User: The target is the exodeoxyribonuclease 7 small subunit.

Target sequence: MPKPSQSSPPASSDPNADVAALGYEEARDELVTVVARLEAGAATLEESLALWERGEALATRCQEWLDGARERLSAVRDTAARTTDTTDDDEEIR

Starting antibody Fv, with VH and VL each numbered sequentially: VH: QVQLVQSGAELKKPGSSVKVSCKASGYSFLSHTMNWVKQAPGQGLEWIGRILPAYELTHYNQDFKDKATLTVDKSTNTAYMELSSLRSEDTAVYYCARIDEPGLADWGQGTLVTVSS VL: DIQMTQSPSTLSASVGDRVTITCKASENNGNPVSWYQQKPGKAPKLLIYGTDELQTGVPSRFSGSGSGTDFTLTISSLQPDDFATYYCGQYEGYLFTFGQGTKVEVK

Predicted complex (target, then binder):
Amino acid sequence: MPKPSQSSPPASSDPNADVAALGYEEARDELVTVVARLEAGAATLEESLALWERGEALATRCQEWLDGARERLSAVRDTAARTTDTTDDDEEIR
Amino acid sequence: QVQLVQSGAELKKPGSSVKVSCKASGYSFLSHTMNWVKQAPGQGLEWIGRILPAYELTHYNQDFKDKATLTVDKSTNTAYMELSSLRSEDTAVYYCARIDEPGLADWGQGTLVTVSS
Amino acid sequence: DIQMTQSPSTLSASVGDRVTITCKASENNGNPVSWYQQKPGKAPKLLIYGTDELQTGVPSRFSGSGSGTDFTLTISSLQPDDFATYYCGQYEGYLFTFGQGTKVEVK
């Protein structure tokens, strides 16, 4: 059976897909700029919508970095707890 | 129906400057980063920089930060790249493009800039 | 400051061949790779985004794969329309980097 050709739906566009490549400080610094521009109140409706959508993407990216940092800190704590976990009470609880 | 239509070919003398335009239609110009790309004759693609039109945020390849200046005109949905202090090695085709993911497949037709004495 | 190294630089092939082009990033930044096709006198055309997603209208004989620093574009059965130069590209932060290109030419 021949493979179905991939359909050609209307192009899906994510204007903020580039945000996925940003480090935490890059995303944070741009987010501060976006918020400042929105708070200044001079943007047109179209500009404000673009800023809001960009700000949401940047905030999500920041959150992804923070979640990753919490996971690394949890792993460090688990490793440290395991290396110092020699008390018999811990084994009984398990 | 995203279209990026660039200005015509330029013949320039060394030491001068040139401003290439890229008029966009068929999408939200303010929301999408515009990228610029150089291709010297017989050579590969070289990313120059980007501009996010909504608040004119620019980022440049280090090799081009003293050569290229990216701007936009929001009222005409047009991006511009200015090249300064032109030299023979600036002879190239220059493209504007939306190369962000996903669904970013839109390139201008290219603008040949020729620098000769 | 990612560098993208493609290999080979030039590849001679016949219609029907399986063609594999590789792209190696100098660092693993966890970001996907995109692939572009360019024919002489024309603008580049996006083929693959997100490392392995086909752009609309691209034939299914094209596929992408890879992770970390090593990425591959494969043409399962080369067609006459596929003789062209191919580029990979990747973002790092705000910066984008192309590979140096791979020319696929008639054997």

All structures and binding outcomes here are computed rather than measured.

What does swapping VH Thr33 to Ile do?

Reply: It is predicted to be neutral. The threonine, in CDR-H1, only grazes target Asp18. Isoleucine rests against that residue, but VH Ser31 loses its contact with target Pro15, so gain and loss may cancel. The starting design remains the parent sequence.

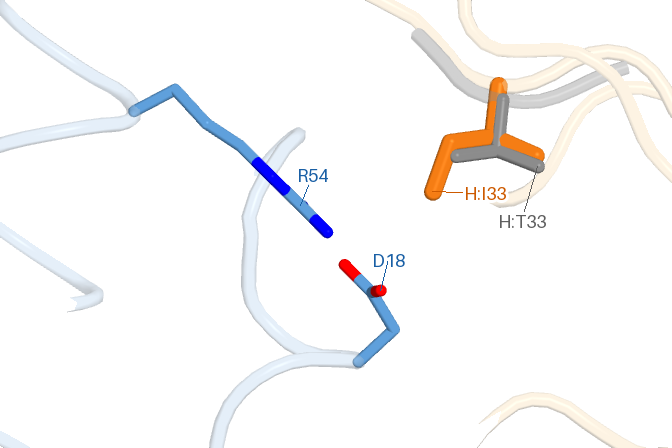
VH Thr33 to Ile near target Asp18 and Arg54, with the old side chain gray, the new one orange and target residues blue. In every panel, a dashed line is a polar contact in that particular model; only those that persist from model to model count as bonds in the text.

User: What about VH Leu30 to Ser, VH Tyr55 to Gly and VL Tyr94 to Thr together?

Reply: Predicted affinity falls. In the parent sequence, VH Leu30 lies against target Glu46 and Glu47, VH Tyr55 covers a helical patch including target Val34 and Leu51, and both tyrosines hydrogen-bond to target Glu30. The smaller replacements only skim the target, and the antibody shifts position. No single swap can be blamed, and none is kept.

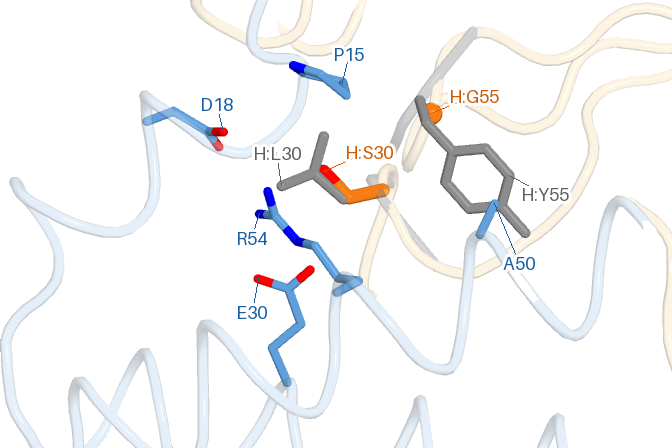
VH Tyr55 to Gly and Leu30 to Ser, superimposed on the parent sequence, with target Pro15, Asp18, Glu30, Ala50 and Arg54.

User: And VH Leu52 to Asn?

Reply: This swap is expected to hurt badly. The leucine, in CDR-H2, leans on target Arg54, whereas the mutant has no reliable docking position. Arginine has a hydrocarbon stem that probably suits a nonpolar neighbor better than an amide. Leucine stays.

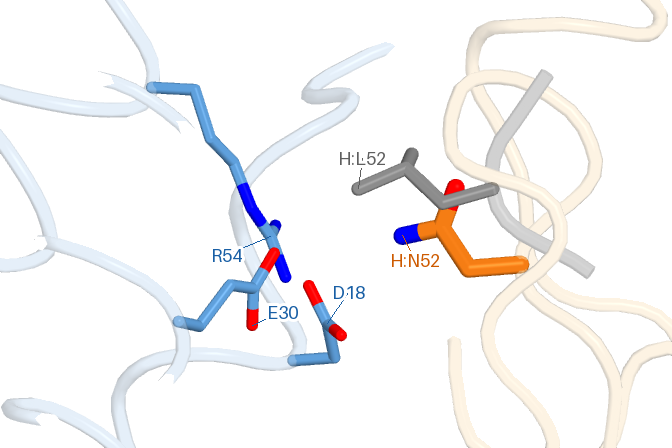
VH Leu52 to Asn with target Asp18, Glu30 and Arg54.

User: How does a mutant with VH Tyr55 to Phe, Leu57 to Ile and Gly103 to Asp fare?

Reply: It is predicted to be strongly deleterious and is dropped. Phenylalanine lacks the hydroxyl for bonding to target Glu30, isoleucine reshapes another side chain touching that glutamate, and aspartate adds charge at a CDR-H3 position with no lasting target contact. The modelled complex is too uncertain to show which matters.

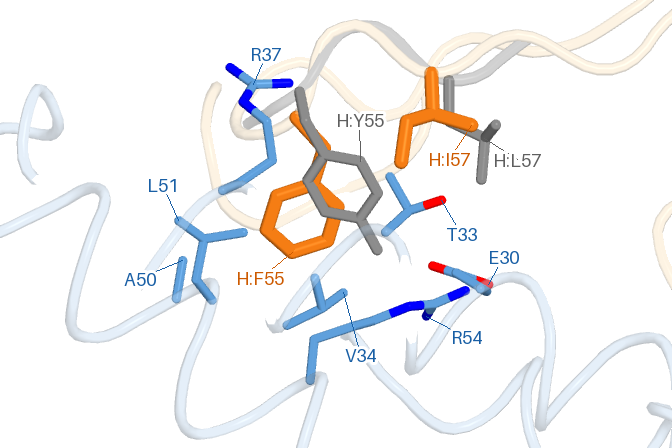
VH Tyr55 to Phe and Leu57 to Ile with target Glu30, Thr33, Val34, Arg37 and Leu51.

User: What of VH Leu52 to Gly, VH Gly103 to Arg and VL Leu54 to Ser?

Reply: Predicted affinity falls steeply, and the mutant cannot be placed with confidence. Of these positions, only VH Leu52 steadily touches the target, at Arg54. Removing its side chain could be the cause, as with asparagine earlier, though the other swaps may contribute. The parent sequence stands.

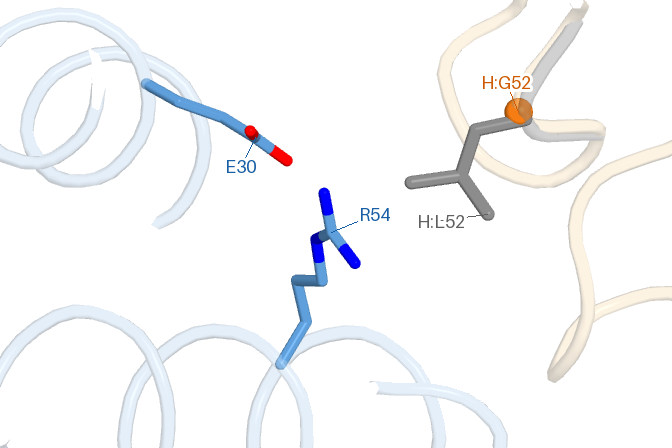
VH Leu52 to Gly, superimposed on the parent complex, with target Glu30 and Arg54.

User: Suppose VH Arg50 goes to Asp.

Reply: That is predicted to impair binding severely. The arginine, in CDR-H2, forms a salt bridge with target Asp18, despite lying near the positive target Arg54. With aspartate, no dependable complex emerges, probably because attraction to target Asp18 turns into repulsion. Arginine is retained.

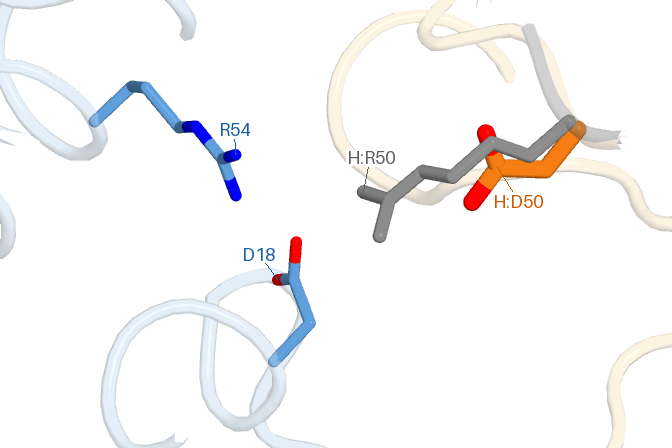
VH Arg50 to Asp, superimposed on the parent complex, with target Asp18 and Arg54.

User: What happens with VH Tyr55 to Asn, Leu57 to Pro and Glu101 to Phe?

Reply: The combination is predicted to diminish binding. Of the tyrosine's patch, asparagine keeps only target Leu51, and proline gives up the leucine's contact with target Glu30. In CDR-H3, phenylalanine meets target Pro10 and Ala17, where glutamate merely brushed Asp14 and Ala17, and VH Asp100 reaches target Ser12. These gains apparently fail to offset the CDR-H2 changes, so the mutant is set aside.

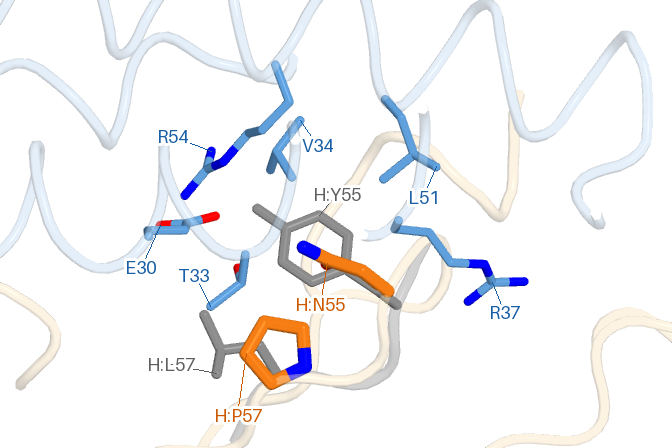
VH Tyr55 to Asn and Leu57 to Pro with target Glu30, Thr33, Val34, Arg37 and Leu51.

User: And VL Tyr91 to Leu?

Reply: This is predicted to improve binding. The tyrosine, in CDR-L3, sits against target Ala21. Leucine keeps that contact and adds target Asp18, although VL Asn31 eases away from the alanine. A branched aliphatic side chain may fit this short helix better than a flat ring. The mutant becomes the parent sequence.

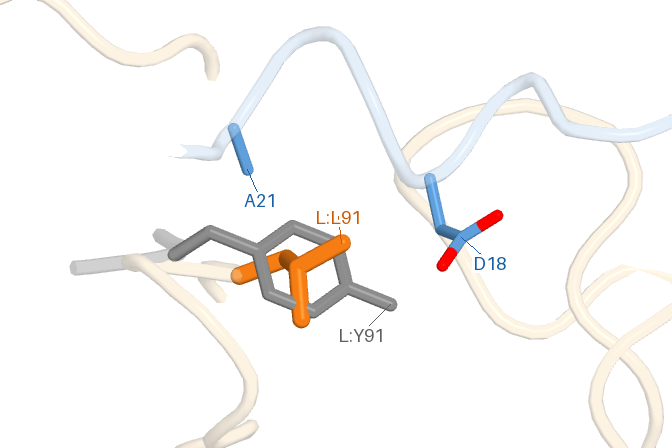
VL Tyr91 to Leu with target Asp18 and Ala21.

User: What does VL Asn31 to Ser do?

Reply: Predicted affinity falls sharply. The asparagine, in CDR-L1, only brushes target Lys3 and Ala21. Serine makes no steady contact, and the antibody settles differently. Such faint contacts do not explain so large an effect; perhaps asparagine supports the loop's shape. It stays in place.

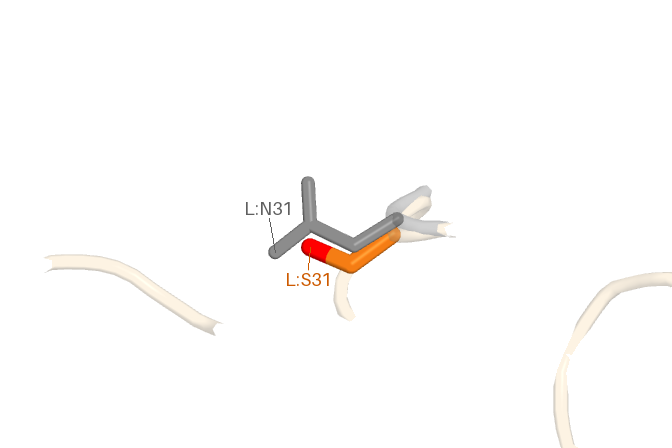
VL Asn31 to Ser, with the mutant and the parent sequence superimposed.

User: How about VH Leu30 to Trp, VH Leu57 to Ile and VL Asn31 to Asp?

Reply: Together they are expected to hurt greatly, leaving no trustworthy model of the complex. Tryptophan might crowd target Glu46 and Glu47, isoleucine alters the side chain against target Glu30, and aspartate puts a charge at a VL position that has already proved sensitive. Their effects cannot be separated, and all are discarded.

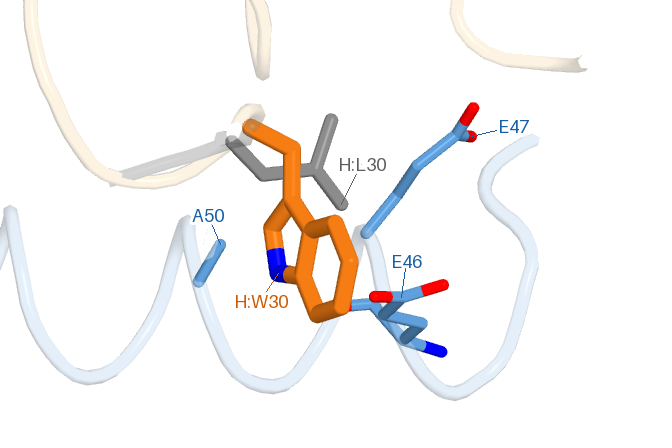
VH Leu30 to Trp, superimposed on the parent complex, with target Glu46, Glu47 and Ala50.

User: What about VH Tyr55 to Thr alone?

Reply: The swap is predicted to be beneficial. Threonine gives up the hydrogen bond to target Glu30 and the ring's broad contact with Thr33, Val34 and Leu51, but keeps a backbone hydrogen bond to target Arg37. Meanwhile VH Ala54 closes onto target Leu51, and VH Leu57 onto target Thr33. Threonine may let its neighbors settle closer. The earlier mutants at this position carried other swaps, so they never showed that tyrosine was needed. This one is carried forward.

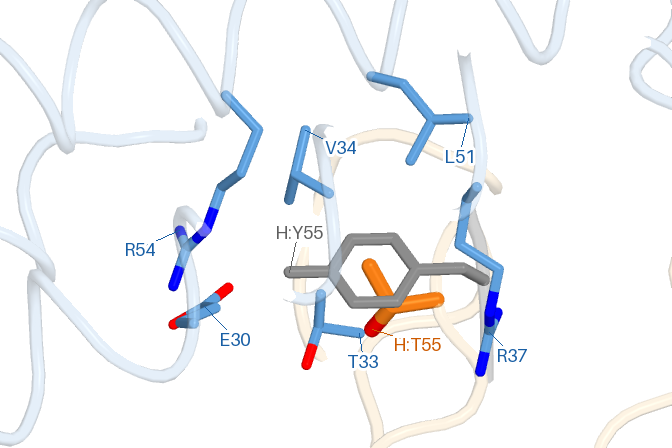
VH Tyr55 to Thr with target Glu30, Thr33, Val34, Arg37 and Leu51.

User: And VH Ile99 to Val?

Reply: Predicted affinity is essentially unchanged. The isoleucine, in CDR-H3, just grazes target Asp18, and the shorter valine loses that touch, which seems to contribute little here. The parent sequence keeps isoleucine.

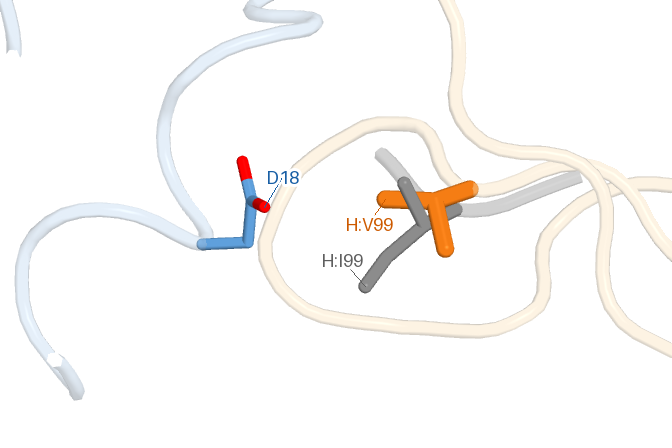
VH Ile99 to Val with target Asp18.

User: What comes of VH Leu30 to Val, Ser31 to Ala and Pro102 to Gly?

Reply: This mutant is predicted to boost binding. Valine preserves the contacts with target Glu46 and Glu47, and alanine the one with target Pro15. Glycine lightly touches target Ala17 and Asp18, where proline brushed only the alanine. The clearer gains are nearby: VH Ser28 hydrogen-bonds to target Glu46, VH Ile99 presses on target Asp18, and VH Glu101 meets target Ser13. Smaller residues and a more flexible CDR-H3 may allow a closer approach, but no swap can be credited alone. All enter the parent sequence.

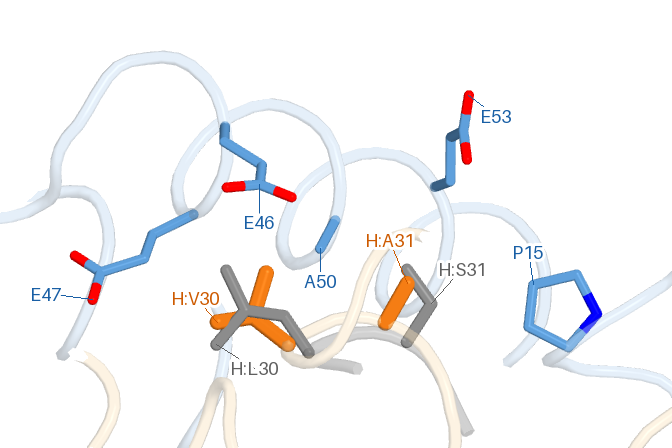
VH Leu30 to Val and Ser31 to Ala with target Pro15, Glu46, Glu47, Ala50 and Glu53.

User: What does VL Asn29 to Thr change?

Reply: It is predicted to be neutral, so it is not adopted. Neither side chain makes lasting contact with the target from this CDR-L1 position, which probably explains the tolerance.

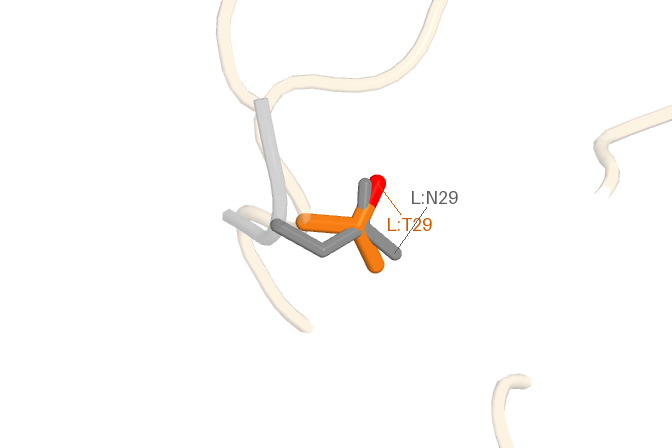
VL Asn29 to Thr in close-up.

User: And VH Gly102 to Pro, VL Asn31 to Leu and VL Tyr94 to Trp?

Reply: They are predicted to impair binding heavily. VL Tyr94 lies across target Leu22, Glu26 and Glu30, hydrogen-bonding to the Glu26 backbone and to Glu30; tryptophan only rests on Glu26. Leucine loses the contact with target Ala21 that VL Asn31 has regained. With proline back, CDR-H3 no longer presses on target Asp18 and loses hydrogen bonds to target Ser13. Any of these losses could contribute, and the swaps are rejected.

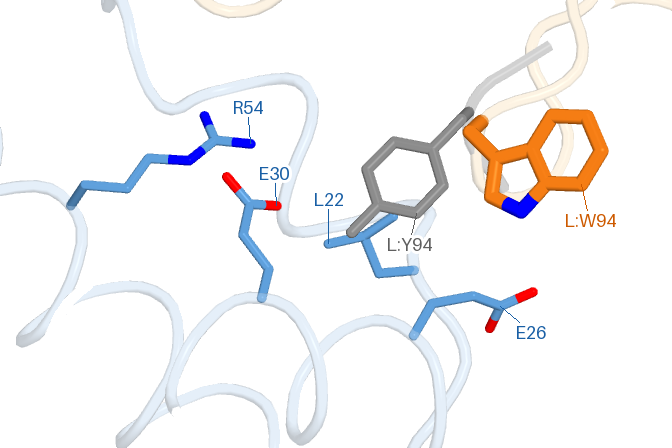
VL Tyr94 to Trp with target Leu22, Glu26, Glu30 and Arg54.

User: Which design comes out best, and what does this target want from a binder?

Reply: The best carries VH Leu30 to Val, Ser31 to Ala, Tyr55 to Thr and Pro102 to Gly, plus VL Tyr91 to Leu. Its predicted binding is far better than the starting design's, with a confidently modelled interface.

Final sequence: VH: QVQLVQSGAELKKPGSSVKVSCKASGYSFVAHTMNWVKQAPGQGLEWIGRILPATELTHYNQDFKDKATLTVDKSTNTAYMELSSLRSEDTAVYYCARIDEGGLADWGQGTLVTVSS VL: DIQMTQSPSTLSASVGDRVTITCKASENNGNPVSWYQQKPGKAPKLLIYGTDELQTGVPSRFSGSGSGTDFTLTISSLQPDDFATYYCGQLEGYLFTFGQGTKVEVK

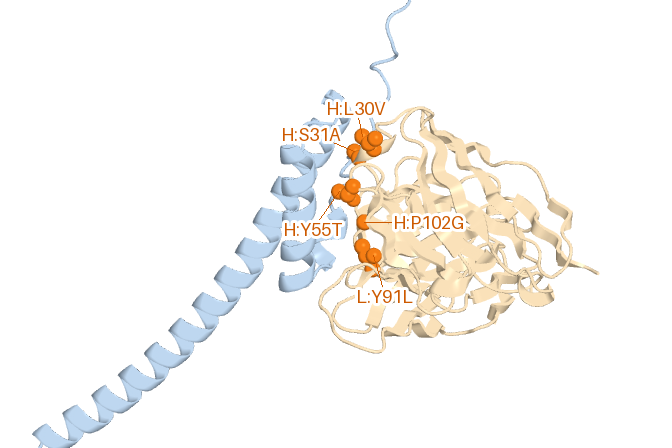
The whole final complex, with the target pale blue, the antibody pale orange and side chains that differ from the start as orange spheres.

The predictions favor a positive VH Arg50 opposite target Asp18, a nonpolar VH Leu52 against target Arg54, leucine at VL 91 over target Asp18 and Ala21, and asparagine at VL 31. At VH 55 they prefer compact threonine, with VH Ala54 and Leu57 covering target Leu51, Glu30 and Thr33. Single swaps support the choices at VH 50, 52 and 55 and VL 31 and 91.

Less directly, they favor small nonpolar residues at VH 30 and 31, glycine at VH 102, and the ring and hydroxyl of VL Tyr94 by target Glu26 and Glu30. In the final model, VH Lys74 also pairs with target Glu47, while VH Asp100 and Glu101 hydrogen-bond to the target loop from Ser12 to Asp14.

They argue against a negative charge at VH 50, a polar or missing side chain at VH 52, and replacing VL Asn31, however light its contacts look.